User: What surface of this bacterial DUF4286 domain-containing protein does the nanobody cover?
The target sequence is MVIYQVLCTVPRAIEDEWRLWMLREHIRDVMNTEMFEHVMVARVLKPADDAHVRYCIQYYAPTLEHYEQYRKDFAPVLQAAHNAKYGGTISIERTVMVTDDAEHVERTERQR
The starting nanobody is EVQLVESGGGLVQAGGSLRLSCVASGIFANLEIMAWYRQPPGNERDWVATIVDSKTYYADSVKGRFTVSRDNAKNTLYLQMNSLEPEDTATYYCWDFKRLIWGQGTLVTVSS

Predicted starting complex, target first:
């Protein structure tokens, strides 16, 4: 599983407008490319900033090939769409990660 | 139903110019976000240009030579291609970002 993470730093003054557009339009458009199976959206609580709020958006692709196809075929248009509305206003950090094996990690069992 | 039809392809000598058109037919909402892609013979599809409202974005390989524009009254997307090179030989496709529909393509062949 490959995770495409987009960390957005959003001025608080436009948070509600940006968040609504992201949830109703942009994230849906990314998911409609069918390169990702799941998406998670989280508001970052810490570290905090008085002027900005940060949102972490993680898109989950089945394979690296799915992510690479997204990057090649769809990312230029989707990034242009965001930049047309919010370029120069919202800072974006992009990270690509692969999930590590944690299937055998369990909590300590208690003896009964 | 919405369809995209490309036209304007053909054979042109290196250094020449060509203008491609993409006409959207059927019942339409706005053509907010449109793109041109190309697929060279025997190769993968490549992004060429994107237009979002009045803003345009270009692949490095075509910057300064190609111009994307549109006429909303005619539901038509254009690609003006100048200073054509043999490496520009490809089938050119237009793409409606919101509807995720492709045109059938128009072939451009650039001879030396």
């Amino acid at each position: 599983m490959v995770i495409y993470q987009v960390l957005c730093t959003v001025p608080r003054a436009i948070e509600d407008e940006w968040r609504l557009w992201m949830l109703r339009e942009h994230i849906r458009d990314v998911m409609n490319t069918e390169m990702f199976e799941h998406v998670m959206v989280a508001r970052v609580l810490k570290p905090a900033d008085d002027a900005h709020v940060r949102y972490c958006i993680q898109y989950y692709a089945p394979t690296l090939e799915h992510y690479e196809q997204y990057r090649k075929d769809f990312a230029p248009v989707l990034q242009a769409a965001h930049n047309a509305k919010y370029g120069g206003t919202i800072s974006i950090e992009r990270t690509v990660m692969v999930t590590d094996d944690a299937e055998h990690v369990e909590r300590t069992e208690r003896q009964r | 139903e919405v369809q995209l039809v490309e036209s304007g392809g053909g054979l042109v000598q290196a250094g020449g110019s060509l203008r491609l058109s993409c006409v959207a037919s059927g019942i339409f909402a706005n053509l907010e976000i449109m793109a041109w892609y190309r697929q060279p013979p025997g190769n993968e599809r490549d992004w060429v240009a994107t237009i979002v409202d009045s803003k345009t974005y270009y692949a490095d390989s075509v910057k300064g030579r190609f111009t994307v524009s549109r006429d909303n009254a005619k539901n038509t997307l254009y690609l003006q291609m100048n200073s054509l090179e043999p490496e520009d030989t490809a089938t050119y496709y237009c793409w409606d970002f919101k509807r995720l529909i492709w045109g059938q393509g128009t072939l451009v062949t650039v001879s030396s």

Model: It covers a helical surface. One stretch of the target, from K72 to A84, presents F74, P76, V77, L78 and several alanines, and a neighbouring stretch presents E25, D29 and N32. Numbering is sequential along each chain, with no antibody scheme. All structures and binding outcomes here are computed, and none comes from an assay.

User: Tell me plainly whether Y57W helps or harms the nanobody's binding.

Model: Neither, really, as predicted. Y57 in CDR2 rests against the target's A80, and tryptophan also reaches N83 and A84. The wider contact brings no clear gain, so the starting sequence remains the working design.

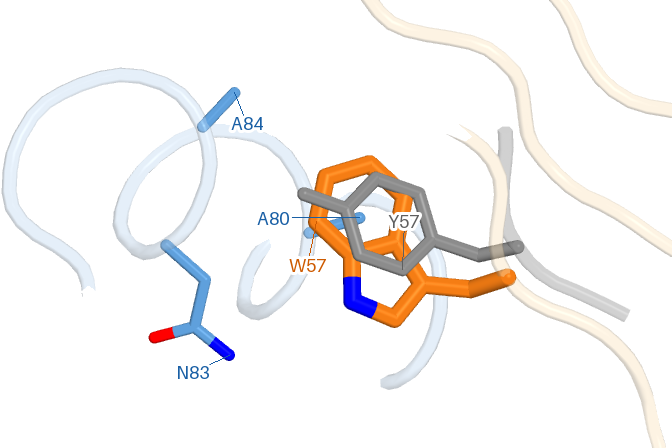
Y57W beside the target's A80, N83 and A84, with the old side chain gray, the new one orange and target residues blue. The close-ups each come from a single predicted structure, whose polar contacts are dashed; the text goes by what most predictions agree on, which may be fewer bonds.

User: Could T50I+V52W weaken the interaction?

Model: Yes, it is predicted to. In CDR2, T50 lies against the target's V77 and A80, and V52 against A80, A81 and A84. The mutant has no reliable modelled pose. Extra bulk so close to the helix may crowd it, but neither replacement can be blamed individually.

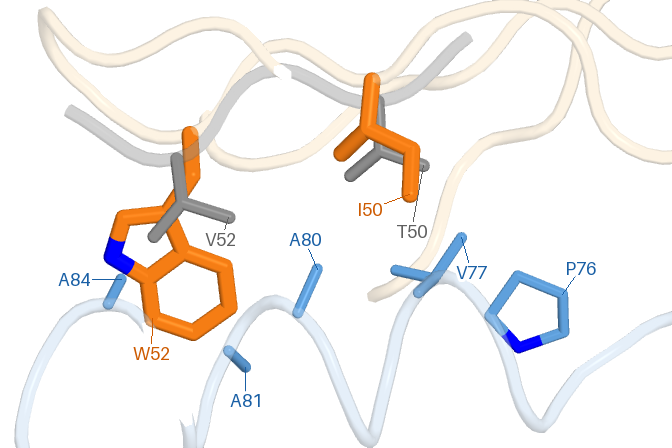
T50I+V52W near the target's V77, A80, A81 and A84.

User: Rate T50L as positive, negative or null for affinity.

Model: Negative, by prediction. Again the pose is uncertain, so there are no trustworthy new contacts to examine. Leucine might seem to suit the target's nonpolar V77 and A80, but the space that holds threonine may be too tight for it.

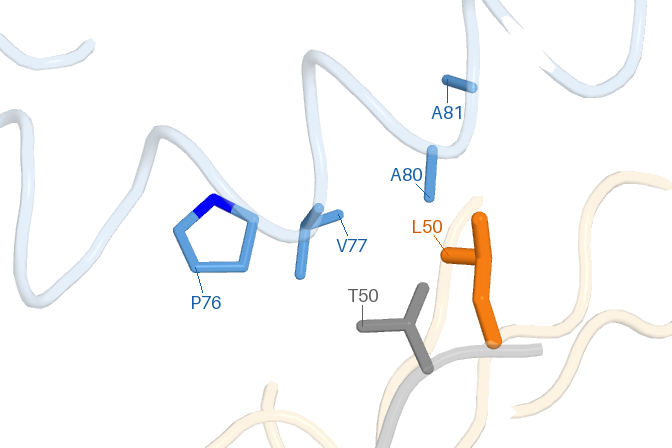
T50L near the target's P76, V77, A80 and A81.

User: Does A35I+F97L help or harm?

Model: It harms predicted binding. A35 in CDR1 only grazes the target's V77, while F97 in CDR3 meets D29, V77 and L78. With one side chain enlarged and the other trimmed, no dependable pose emerges, and this mutant alone cannot say which is responsible.

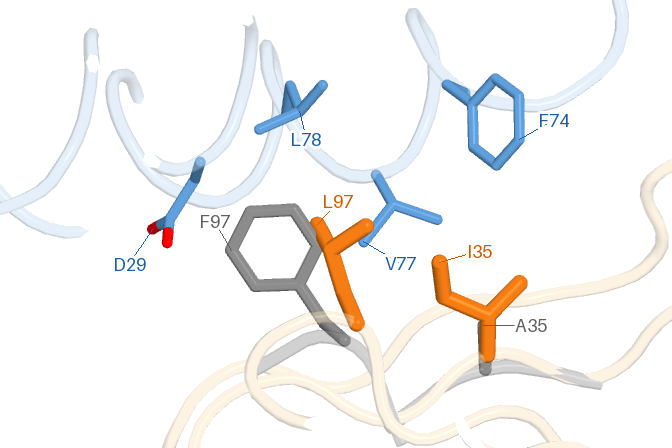
A35I+F97L laid onto the earlier design's pose, with the target's D29, F74, V77 and L78.

User: Could F97L alone weaken the interaction?

Model: Unlikely; it is predicted to strengthen it, and it enters the working design. Leucine keeps the contacts with the target's V77 and L78 and gives up the one with D29. It may fit that aliphatic patch better, without holding a ring against a charged group. This also points to A35I as the trouble in the previous pair.

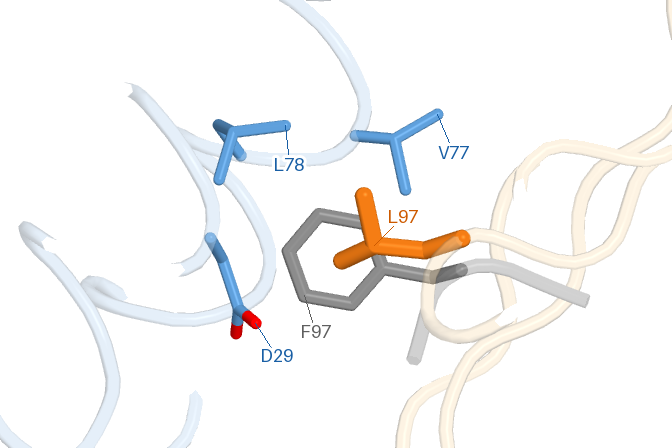
F97L with the target's D29, V77 and L78.

User: How does W95Y rate for affinity?

Model: Negative, in the prediction. Tyrosine at this CDR3 position still touches the target's F74 and V77, as tryptophan does, but the salt bridge from framework residue D46 to the target's K72 disappears. The smaller, more polar ring may cover the hydrophobic patch less well. W95 stays.

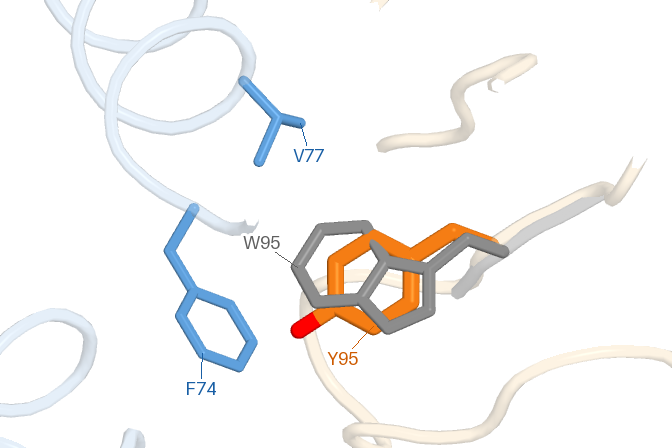
W95Y against the target's F74 and V77.

User: Tell me whether K55V+L100M helps or harms.

Model: It helps predicted binding, and both replacements join the working design. In CDR2, K55 touches the target's A84 and hydrogen-bonds to its backbone, whereas valine only brushes it. In CDR3, L100 contacts the target's N32, and methionine extends to T33 as well. That flexible reach could explain the gain, but the two replacements are not tested apart.

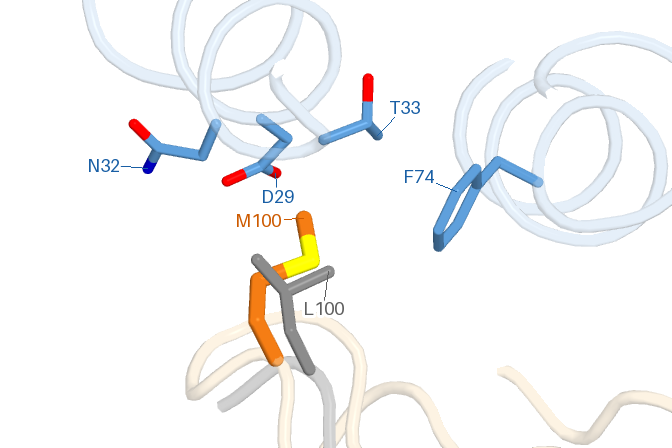
L100M with the target's D29, N32, T33 and F74.

User: Could L97P weaken the interaction?

Model: Yes, the predicted loss is large. Proline keeps the target's V77 but loses L78. Farther away, the nanobody's T50 loses contact with A80, and Y57 loses a hydrogen bond it makes to the A84 backbone in the working design. Proline is short and restricts the main chain, so it may reshape CDR3 and disturb how the whole nanobody sits.

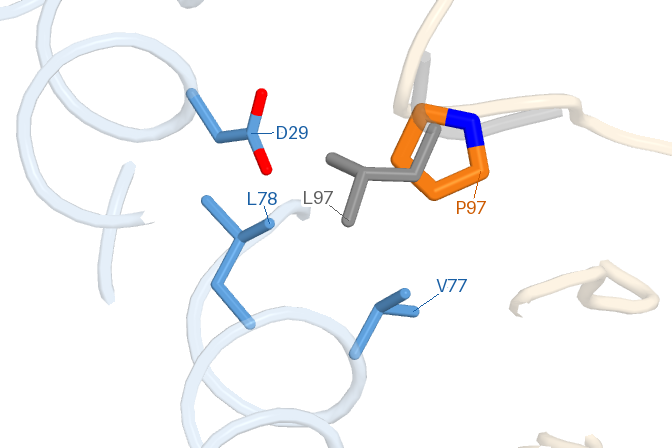
L97P near the target's D29, V77 and L78.

User: Rate V52F+L97V for affinity.

Model: Strongly negative, as computed. V52 normally sits against the target's A80, A81 and A84, and L97 against V77 and L78, but this mutant cannot be placed with confidence. Phenylalanine may crowd the alanines, or valine may fall short of L78; their shares are unknown.

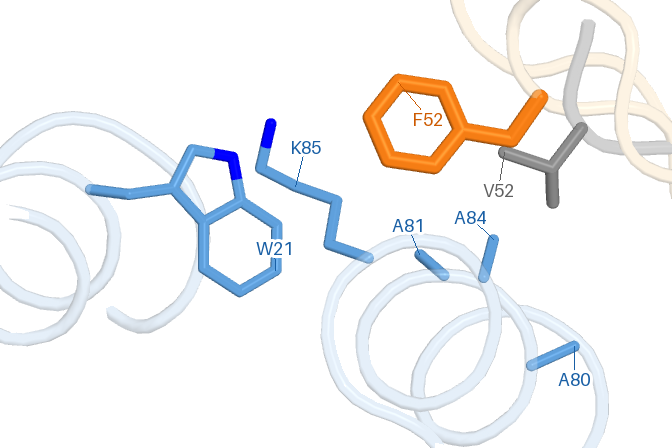
V52F among the target's W21, A80, A81, A84 and K85.

User: With K55V+L100M now in place, does W95Y help or harm?

Model: It harms predicted binding here too. Tryptophan spans the target's F74 and V77, while tyrosine now holds only F74. Losing in both backgrounds suggests that this patch prefers the broader ring system.

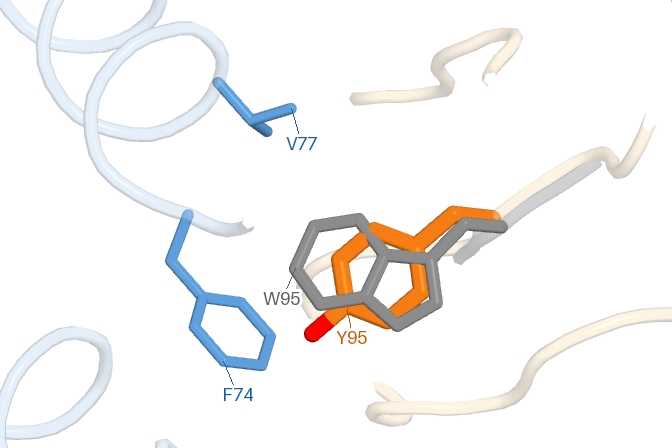
W95Y beside the target's F74 and V77.

User: Could Y57K weaken the interaction?

Model: Yes, the prediction is weaker binding. Y57 lies against the target's A80 and N83 and hydrogen-bonds to the A84 backbone. Lysine loses that bond and merely skims A80 and N83. A thin, charged chain is probably a poor substitute for a flat ring on this uncharged surface.

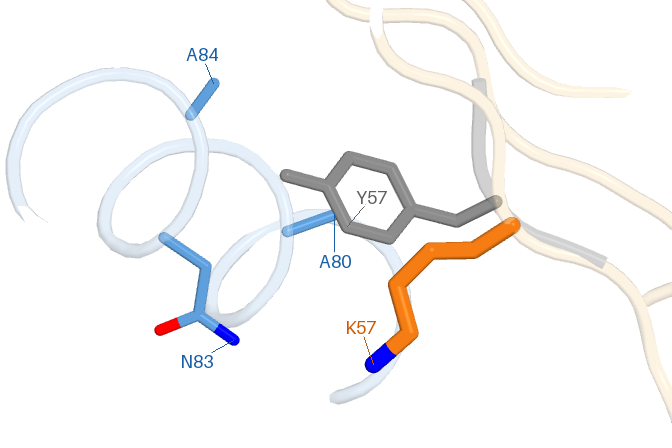
Y57K near the target's A80, N83 and A84.

User: Is Y57F positive, negative or null?

Model: Positive for predicted affinity, so the working design takes it. Without the hydroxyl, the hydrogen bond to the target's A84 is gone, yet the ring sits against A80, N83 and A84. Nonpolar fit seems to matter more than that bond. Tryptophan reaches the same residues in the starting background without a gain, so ring shape probably counts too.

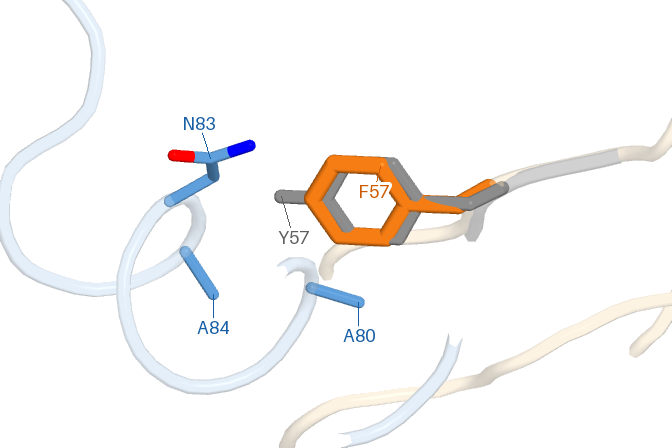
Y57F against the target's A80, N83 and A84.

User: Does V55R+F57Y help or harm?

Model: It harms, according to the prediction. Arginine touches the target's A84, as valine does in the working design, and gains no salt bridge. Tyrosine restores the bond to the A84 backbone and keeps A80, but loses N83. Undoing Y57F could account for the decline by itself, so arginine's effect is unclear.

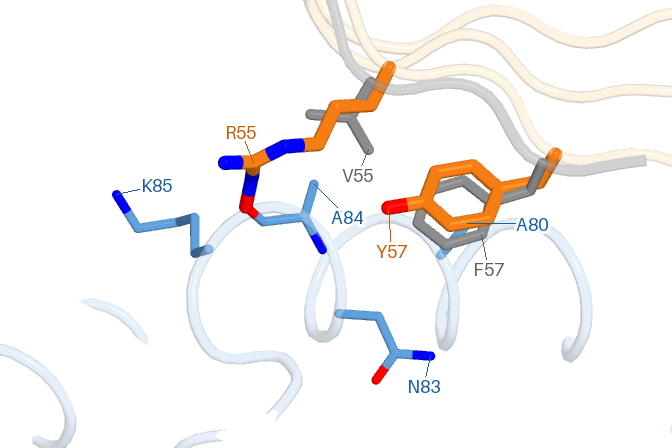
V55R+F57Y with the target's A80, N83, A84 and K85.

User: Could S54D weaken the interaction?

Model: Unlikely; predicted binding stays similar. Neither serine nor aspartate at this CDR2 position makes lasting contact with the target, so the added charge has no evident partner. The working design keeps serine.

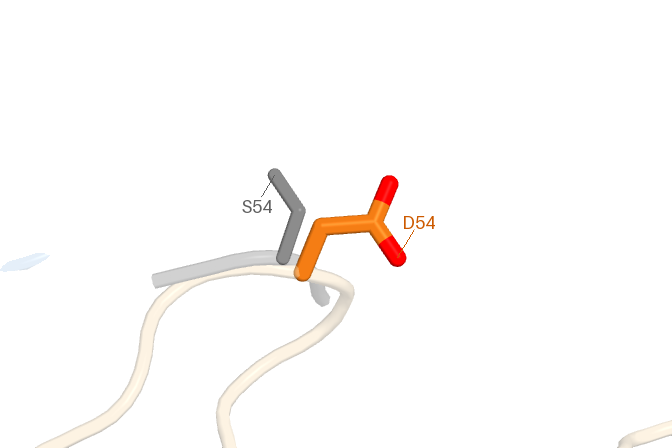
S54D, with no target residue close enough to be drawn.

User: Rate K98E for affinity.

Model: Negative, by a large predicted margin. K98 in CDR3 forms salt bridges with the target's E25 and D29. Glutamate holds no stable contact, and the nanobody shifts its pose. The reversal most likely turns attraction to those acids into repulsion.

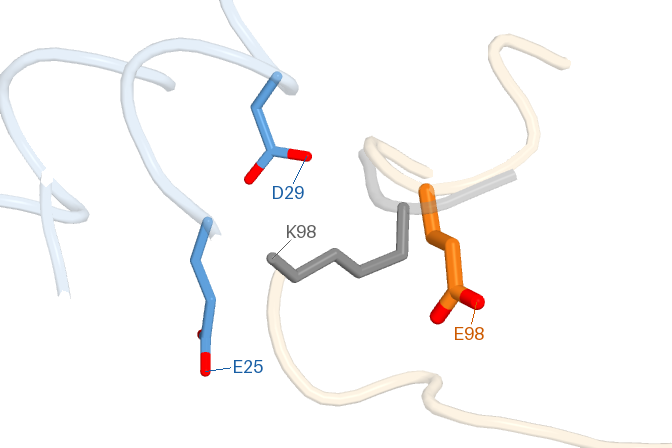
K98E near the target's E25 and D29.

User: Tell me plainly whether T50V+V52A helps or harms.

Model: It greatly harms predicted binding. Valine at 50 retains threonine's contacts with the target's V77 and A80. Alanine at 52, however, loses A80 and A81 and hardly reaches A84. A gap over the helix is a plausible cause, although losing the threonine hydroxyl may also contribute.

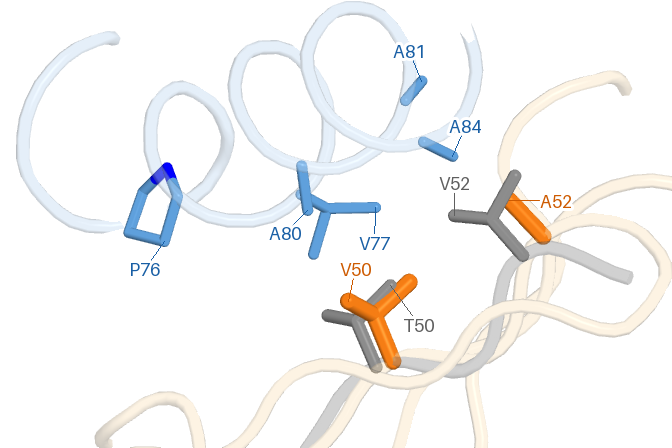
T50V+V52A beside the target's V77, A80, A81 and A84.

User: Which design comes out best overall?

Model: The one carrying K55V+Y57F+F97L+L100M. Its predicted binding is far better than the starting nanobody's, with moderate confidence in the modelled interface.
Its sequence is EVQLVESGGGLVQAGGSLRLSCVASGIFANLEIMAWYRQPPGNERDWVATIVDSVTFYADSVKGRFTVSRDNAKNTLYLQMNSLEPEDTATYYCWDLKRMIWGQGTLVTVSS

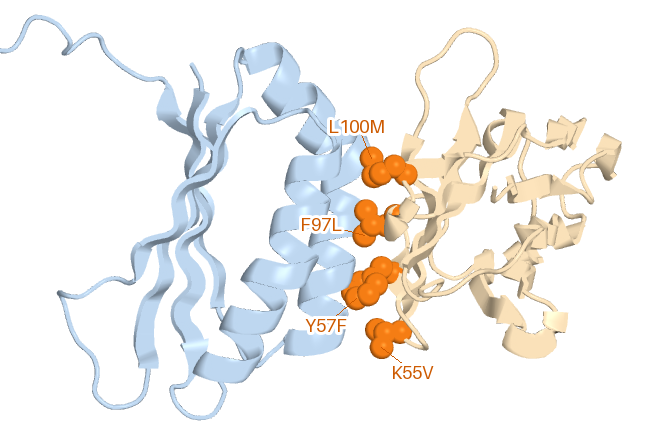
The whole final complex, with the target pale blue, the nanobody pale orange and side chains that differ from the start as orange spheres.

User: What does this target want from a binder?

Model: The predictions favor close, largely nonpolar coverage of the helical face, with a positive charge beside it. In CDR3, that means tryptophan at 95 over the target's F74 and V77, leucine at 97 against V77 and L78, and lysine at 98 paired with E25 and D29. M100, which in the final model meets T33 and F74, is favored together with V55, though neither has separate credit.

In CDR2, they favor the compact T50 and V52 against the stretch from V77 to A84, and phenylalanine at 57 over A80, N83 and A84. Framework residues complete the interface, though they are never varied: Y37 hydrogen-bonds to the target's D73 backbone and touches V77, and W47 rests on P76.

The predictions argue against an acid at 98, proline at 97, tyrosine at 95, lysine at 57, leucine at 50 and probably extra bulk at 35. Enlarging or shrinking residue 52 also looks risky, though that evidence comes only from paired replacements.